Designing a minibinder against a barstar domain protein

The target was a barstar (barnase inhibitor) domain-containing protein from Alphaproteobacteria.

Target sequence: MFSDALNLNGVDWPLLQNGAVNLFKNLTYFVDTQTDLKTAGYEVGYVDCHSGIKAFCAQLSDILNWSEQFGYDEWSGNLDALDDAFCTYPFSESGKSVLAFEAFDQIVNEDAYFASGILDVIERSSRNHLLFSRRLIALVQTNDPGYSCENIGGRSANWNPKEWFQADRF

Starting binder: DLEELLREARKVLEIAEILLKIAREAGLDSEEMELIFFFLYRYANQAIERQFQRAYRENPDEARRYIARFQTIKERFEELMREIRA

Folding the sequences together gives this model.
Amino acid sequence: MFSDALNLNGVDWPLLQNGAVNLFKNLTYFVDTQTDLKTAGYEVGYVDCHSGIKAFCAQLSDILNWSEQFGYDEWSGNLDALDDAFCTYPFSESGKSVLAFEAFDQIVNEDAYFASGILDVIERSSRNHLLFSRRLIALVQTNDPGYSCENIGGRSANWNPKEWFQADRF
Amino acid sequence: DLEELLREARKVLEIAEILLKIAREAGLDSEEMELIFFFLYRYANQAIERQFQRAYRENPDEARRYIARFQTIKERFEELMREIRA
Repeated sequence: MFSDALNLNGVDWPLLQNGAVNLFKNLTYFVDTQTDLKTAGYEVGYVDCHSGIKAFCAQLSDILNWSEQFGYDEWSGNLDALDDAFCTYPFSESGKSVLAFEAFDQIVNEDAYFASGILDVIERSSRNHLLFSRRLIALVQTNDPGYSCENIGGRSANWNPKEWFQADRF
Repeated sequence: DLEELLREARKVLEIAEILLKIAREAGLDSEEMELIFFFLYRYANQAIERQFQRAYRENPDEARRYIARFQTIKERFEELMREIRA
């Protein structure tokens, strides 16, 4: 019998159980989910993707404490180096972090290979951290209602159930 | 094939309704039933959602004509989940 400690009524288990990369289009759902996770003790790392890949990398580098972790300048966008950074992800005391990417379709449109690589690194690292009682979730807001990203960490990016079959998403 | 996908979605909902009846008759408590239903809801509906997304990418106008029917099935699933919690 699973206990209430599995927290089926909580917001986070549904966002981790079948993959940690969660898709949204509706900004209210995206923001409300961040708020719910913050209330549950998650540290939120927000990135505004509207200014493209260069600005995305700078913002993510700050969230990852890149210079403190590796003793050199900010992350340049190299995916192999990113994998190392996520392996040593700088969790707060809570051990629970959420990354929130707004307008991620801008990154996909600029470089789809880079975009999928980001999500692949996040999914793989999230699974590994879960083994050590650390929780890493990605909330990915996109303005492309049909966005699909498969084969990330052996899983797919999943549309949040609130987005399923919603007329205003399409 | 959106019609075939819709038939699959209806079958999944029908199975869910039958499983709820069986679980209640077997004396499962709300937590046990919620766990079973959560797995059924997430796995089956996620697979249907993925196929719907593929259909949308191929023909957005056709897929839009089906949204209300898929949404009705999803809403019935959500009602069943609320009944378990009540």

All structures and binding outcomes here were computed, not measured.

The L35A/Q46Y/R57L variant had a lower estimated affinity than its parent, the starting design, which was kept. In binder helix 2, A35 lost contact with target F2, while L57 settled against target G146. Y46 still touched target N18, N158 and W164, but without glutamine's hydrogen bonds to the asparagines. The ring may have been too bulky there, though no replacement was tested alone.

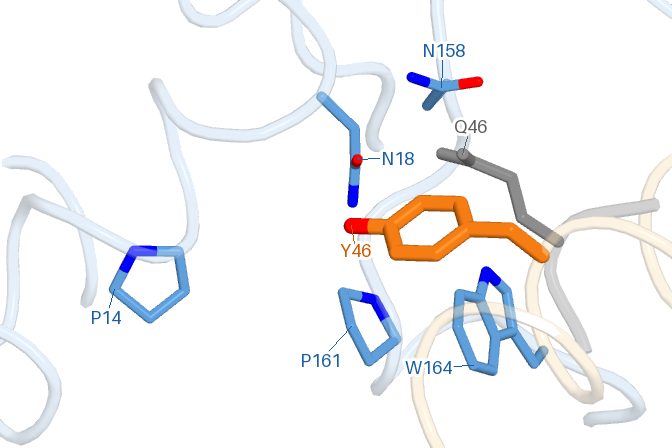
Q46Y near target N18, N158 and W164, with the old side chain gray, the new one orange and target residues blue. The close-ups each come from a single predicted structure, whose polar contacts are dashed; the text counts only contacts that most of the models share.

Between the parent and E49D/Q53T/A63T, the variant was by far the better predicted binder and became the new parent. The shorter D49 kept the salt bridge to target R169 and the contact with W164, and added F165. T53 left target W159 to touch G146 and hydrogen-bond to R169. T63, in helix 3, made no steady contact. Two short polar side chains plausibly suited the target's arginine, but the credit belongs to the set.

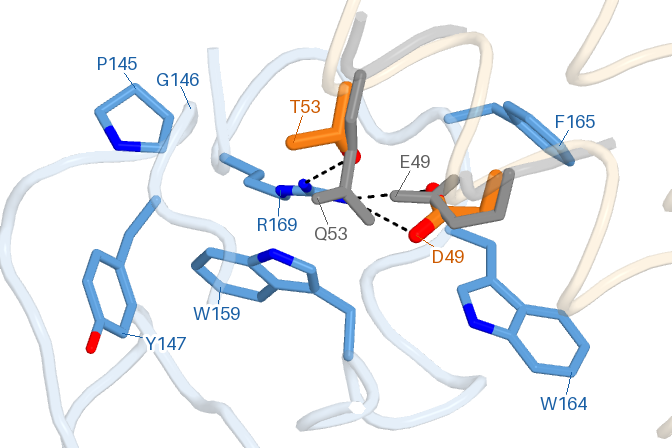
Q53T and E49D with target G146, W159, W164, F165 and R169.

With D61A/I67L/M81E, engagement was predicted to be preserved, and the parent stayed. In helix 3, L67 kept target F170 and traded Q166 and A167 for F165, so either aliphatic side chain seemed to fit this largely nonpolar patch. Binder positions 61 and 81 had no steady target contact before or after.

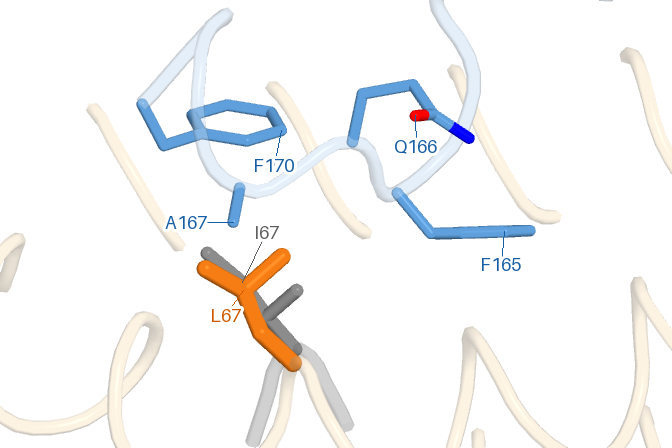
I67L beside target F165, Q166, A167 and F170.

Estimated affinity for D49R/T53Y/Y56T fell far below the parent's, and the variant was dropped. It could not be placed reliably on the target, so only the old contacts offer clues. Arginine put a positive charge where D49 had paired with target R169, tyrosine displaced the small T53 that bonded to the same residue, and threonine removed the Y56 ring from target P145, G146 and F170. Any of these could have contributed.

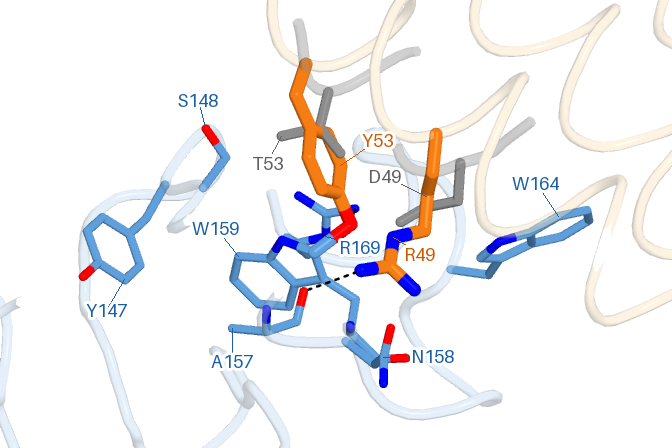
D49R and T53Y with target N158, W159, W164 and R169.

Comparing N45L with the parent, the model favored the variant, which was carried forward. Both side chains lay against target W164 from helix 2. This lone replacement isolated the effect: leucine probably offered the indole ring a better nonpolar partner, without the cost of stripping water from an amide.

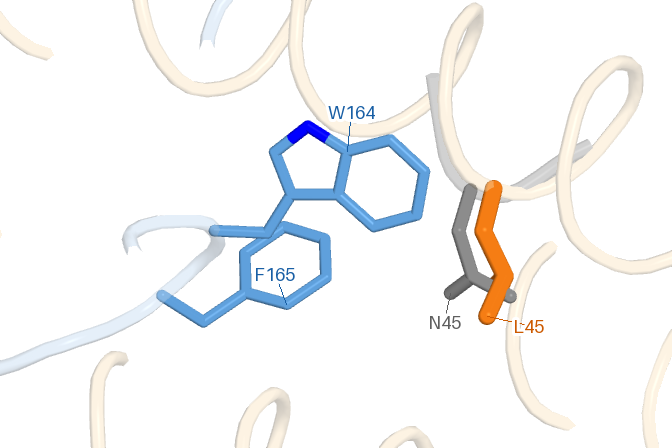
N45L beside target W164 and F165.

When the binder took on Y43H, predicted engagement held steady, and the parent was retained. Y43 had rested against target Q17 and N18 and hydrogen-bonded to Q17, whereas the smaller histidine only grazed them. These polar contacts apparently added little, perhaps because water could replace them.

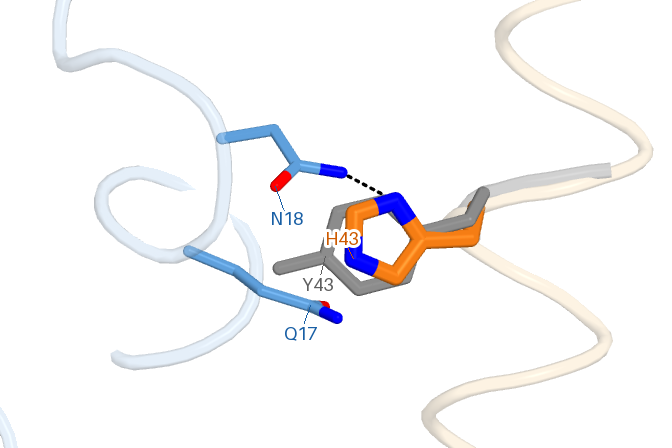
Y43H beside target Q17 and N18.

The F37W/R42Y/I48V variant's estimated affinity exceeded the parent's, and all three replacements were kept. R42 had touched target P14 and hydrogen-bonded to its backbone. Y42 spread across target W13, P14, Q17 and P161, with a backbone hydrogen bond to N18. V48 maintained contact with target F165, and position 37 still made no steady contact. An aromatic ring among tryptophan and prolines is an attractive explanation, although it was not isolated.

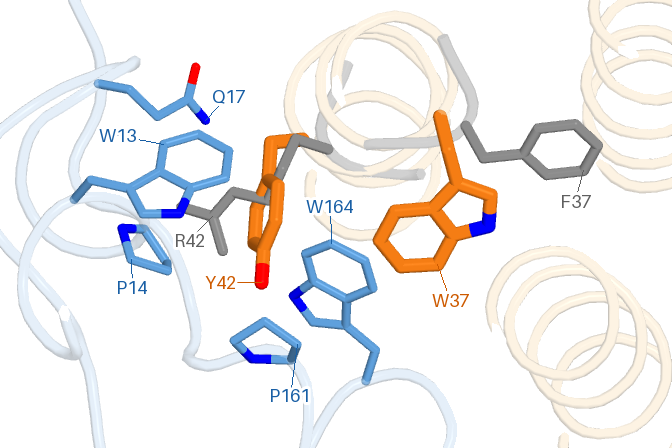
R42Y and F37W with target W13, P14, Q17, P161 and W164.

Of Y41F/R57K/I67L and the parent, the parent was the better predicted binder and remained in place. Y41 had lain against target P161 and W164, but F41 held neither steadily, and neighboring Y42 shifted from target W13 toward W164. K57 touched target G146 without arginine's hydrogen bond to its backbone. L67 exchanged target Q166 for F165. Since I67L had been tolerated earlier, suspicion fell on the other two.

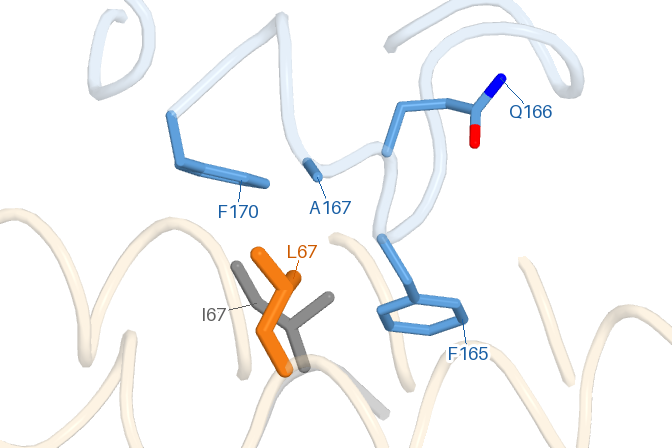
I67L with target F165, Q166, A167 and F170.

Introducing Y41F/R54E/D61A was expected to impair engagement, so the parent stood. Binder positions 54 and 61 had no steady target contact in either form. F41 again lost target P161 and W164, and Y42 again left W13. The repetition implicated Y41F, though the contacts did not reveal why removing a hydroxyl should unsettle the ring.

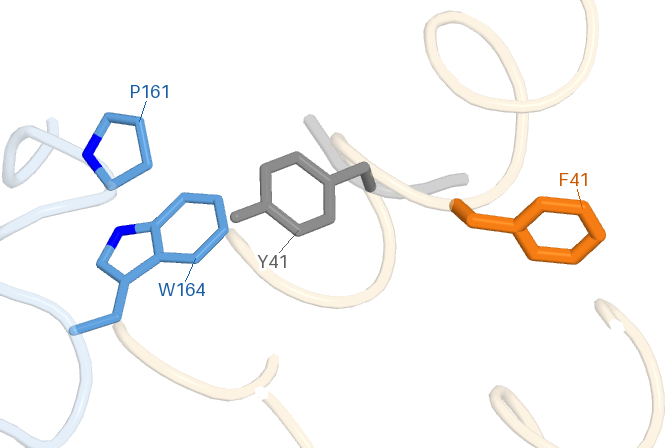
Y41F near target P161 and W164.

For T53K/I67A/K74R, estimated affinity was far lower than the parent's, and the variant was discarded. K53 gave up target G146 and R169 for W159 and the E163 backbone, while binder Y56 lost its contact with G146 and R57 its hydrogen bond there. A67 retained only target A167, letting go of Q166 and F170. In helix 3, R74 kept most of lysine's contacts but lost the hydrogen bond to the target W164 backbone. The new bonds seemingly could not offset these scattered losses.

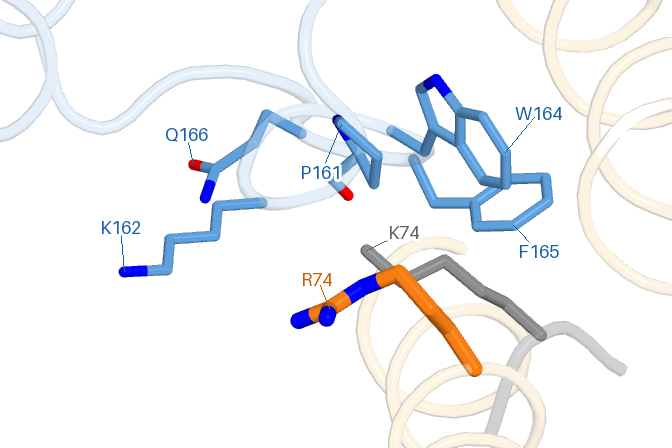
K74R with target P161, W164 and F165.

Neither K21R/F38A/R57K nor the parent emerged as the better predicted binder, so nothing was carried forward. Position 21, in helix 1, made no steady target contact. A38 still reached target W13, suggesting that a large ring was unnecessary there. K57 merely brushed target G146, so arginine's hydrogen bond to that backbone looked dispensable.

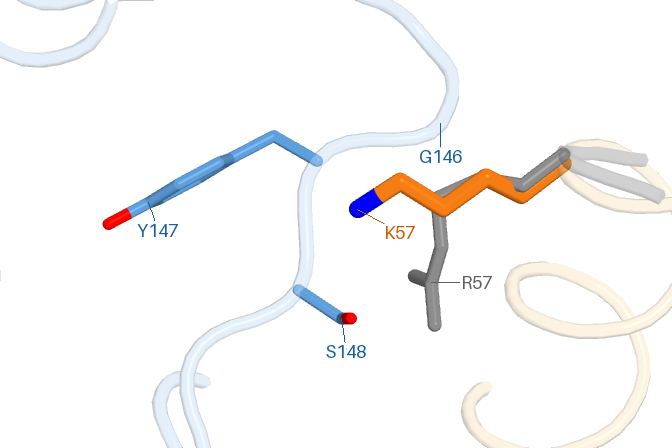
R57K near target G146, Y147 and S148.

With L5A/Y43H/R57K, engagement was likely to be preserved, and the parent stayed. Position 5, in helix 1, lacked steady contact either way. H43 hydrogen-bonded to target Q17 and touched N18, but lost tyrosine's bond to the Q17 backbone. K57 lay against target G146 without bonding to it. Both positions again appeared forgiving.

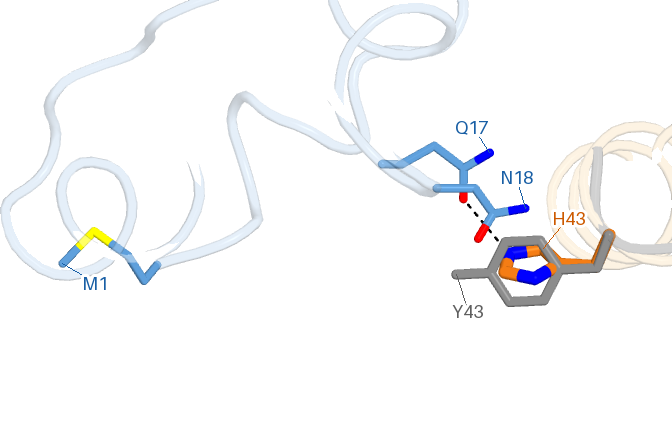
Y43H with target M1, Q17 and N18.

The affinity estimated for Q46L/D49L/I67Y was far below the parent's, and the variant was set aside. Modeling yielded no trustworthy bound arrangement. Leucines replaced Q46, which had hydrogen-bonded to target N18, and D49, the charged partner of target R169. Tyrosine may also have crowded the space beside target Q166, A167 and F170. Both variants that removed the acid at 49 fared very poorly, which suggested, without proving, that the salt bridge mattered.

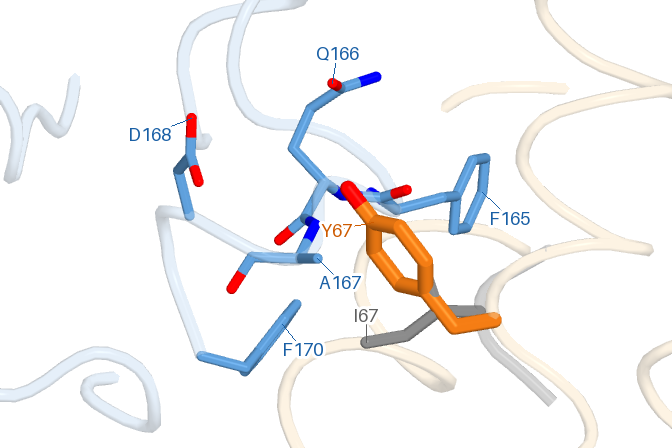
I67Y, laid onto the earlier design's pose, near target F165, Q166, A167 and F170.

Between Y43D/Q46G/F70M and the parent, the model found no clear preference, and the parent was kept. D43 left target Q17 and hydrogen-bonded to N18. G46 lost target N18 and N158 and scarcely reached W164. M70, in helix 3, took over phenylalanine's contact with target F165. Glutamine's contacts therefore seemed optional, unless the other replacements compensated.

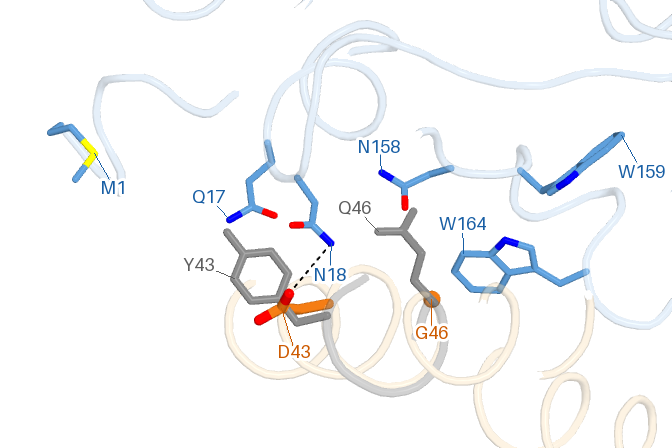
Q46G and Y43D with target Q17, N18, N158 and W164.

Adopting Q46G/I67L/F70L was predicted to leave engagement about the same, and the parent remained. G46 again shed most of glutamine's contacts, this time without D43 to compensate. L67 lay against target F165, A167 and F170, and L70 against F165, so nonpolar bulk at 70 apparently sufficed without an aromatic ring.

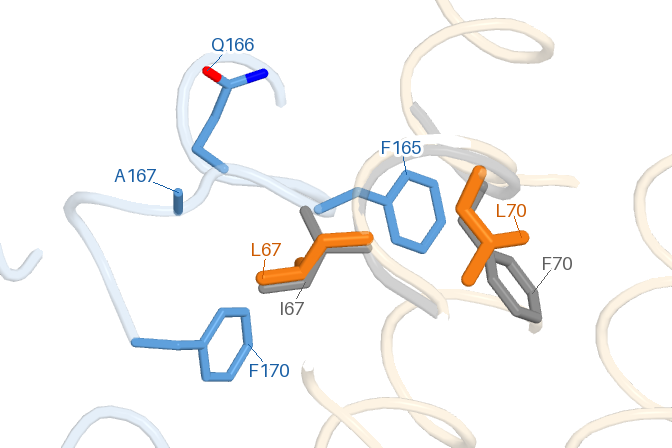
I67L and F70L beside target F165, Q166, A167 and F170.

The best design overall carried F37W/R42Y/N45L/I48V/E49D/Q53T/A63T. It had a confidently modeled interface and was predicted to bind far better than the starting design.

Final binder: DLEELLREARKVLEIAEILLKIAREAGLDSEEMELIWFFLYYYALQAVDRQFTRAYRENPDETRRYIARFQTIKERFEELMREIRA

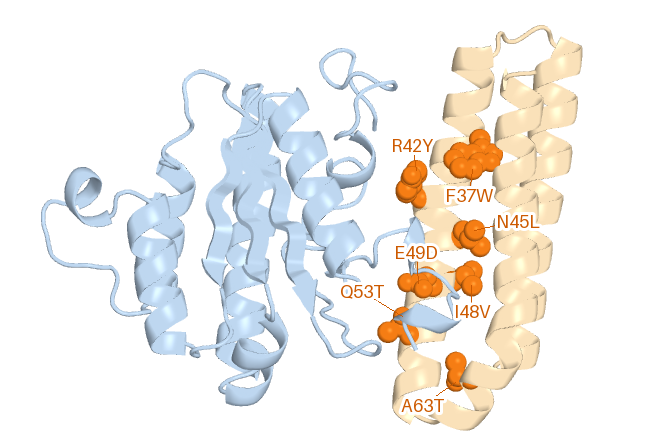
The whole final complex, with the target pale blue, the binder pale orange and side chains that differ from the start as orange spheres.

For this target, the predictions favor nonpolar cover from binder helices 2 and 3 over target W164, F165 and F170. Leucine at 45 has the most direct support. The favored design surrounds it with tyrosines at 41 and 42 near target P161, valine at 48, aromatic rings at 52 and 56, and lysine at 74 bonding to the target backbone. Position 67 accepts isoleucine or leucine, and 70 accepts phenylalanine, methionine or leucine. Facing target R169, the preferred pair is a short acid at 49 and threonine at 53. Positions 38, 43 and 57 tolerated the changes described, apart from an unresolved R57L, and 46 tolerated glycine.

The predictions argue against losing the acid at 49, long or bulky residues at 53, phenylalanine at 41, and alanine or tyrosine at 67. They also cast doubt on large hydrophobic residues at 46, threonine at 56 and arginine at 74. All of these cautions are inferences from replacements made in combination.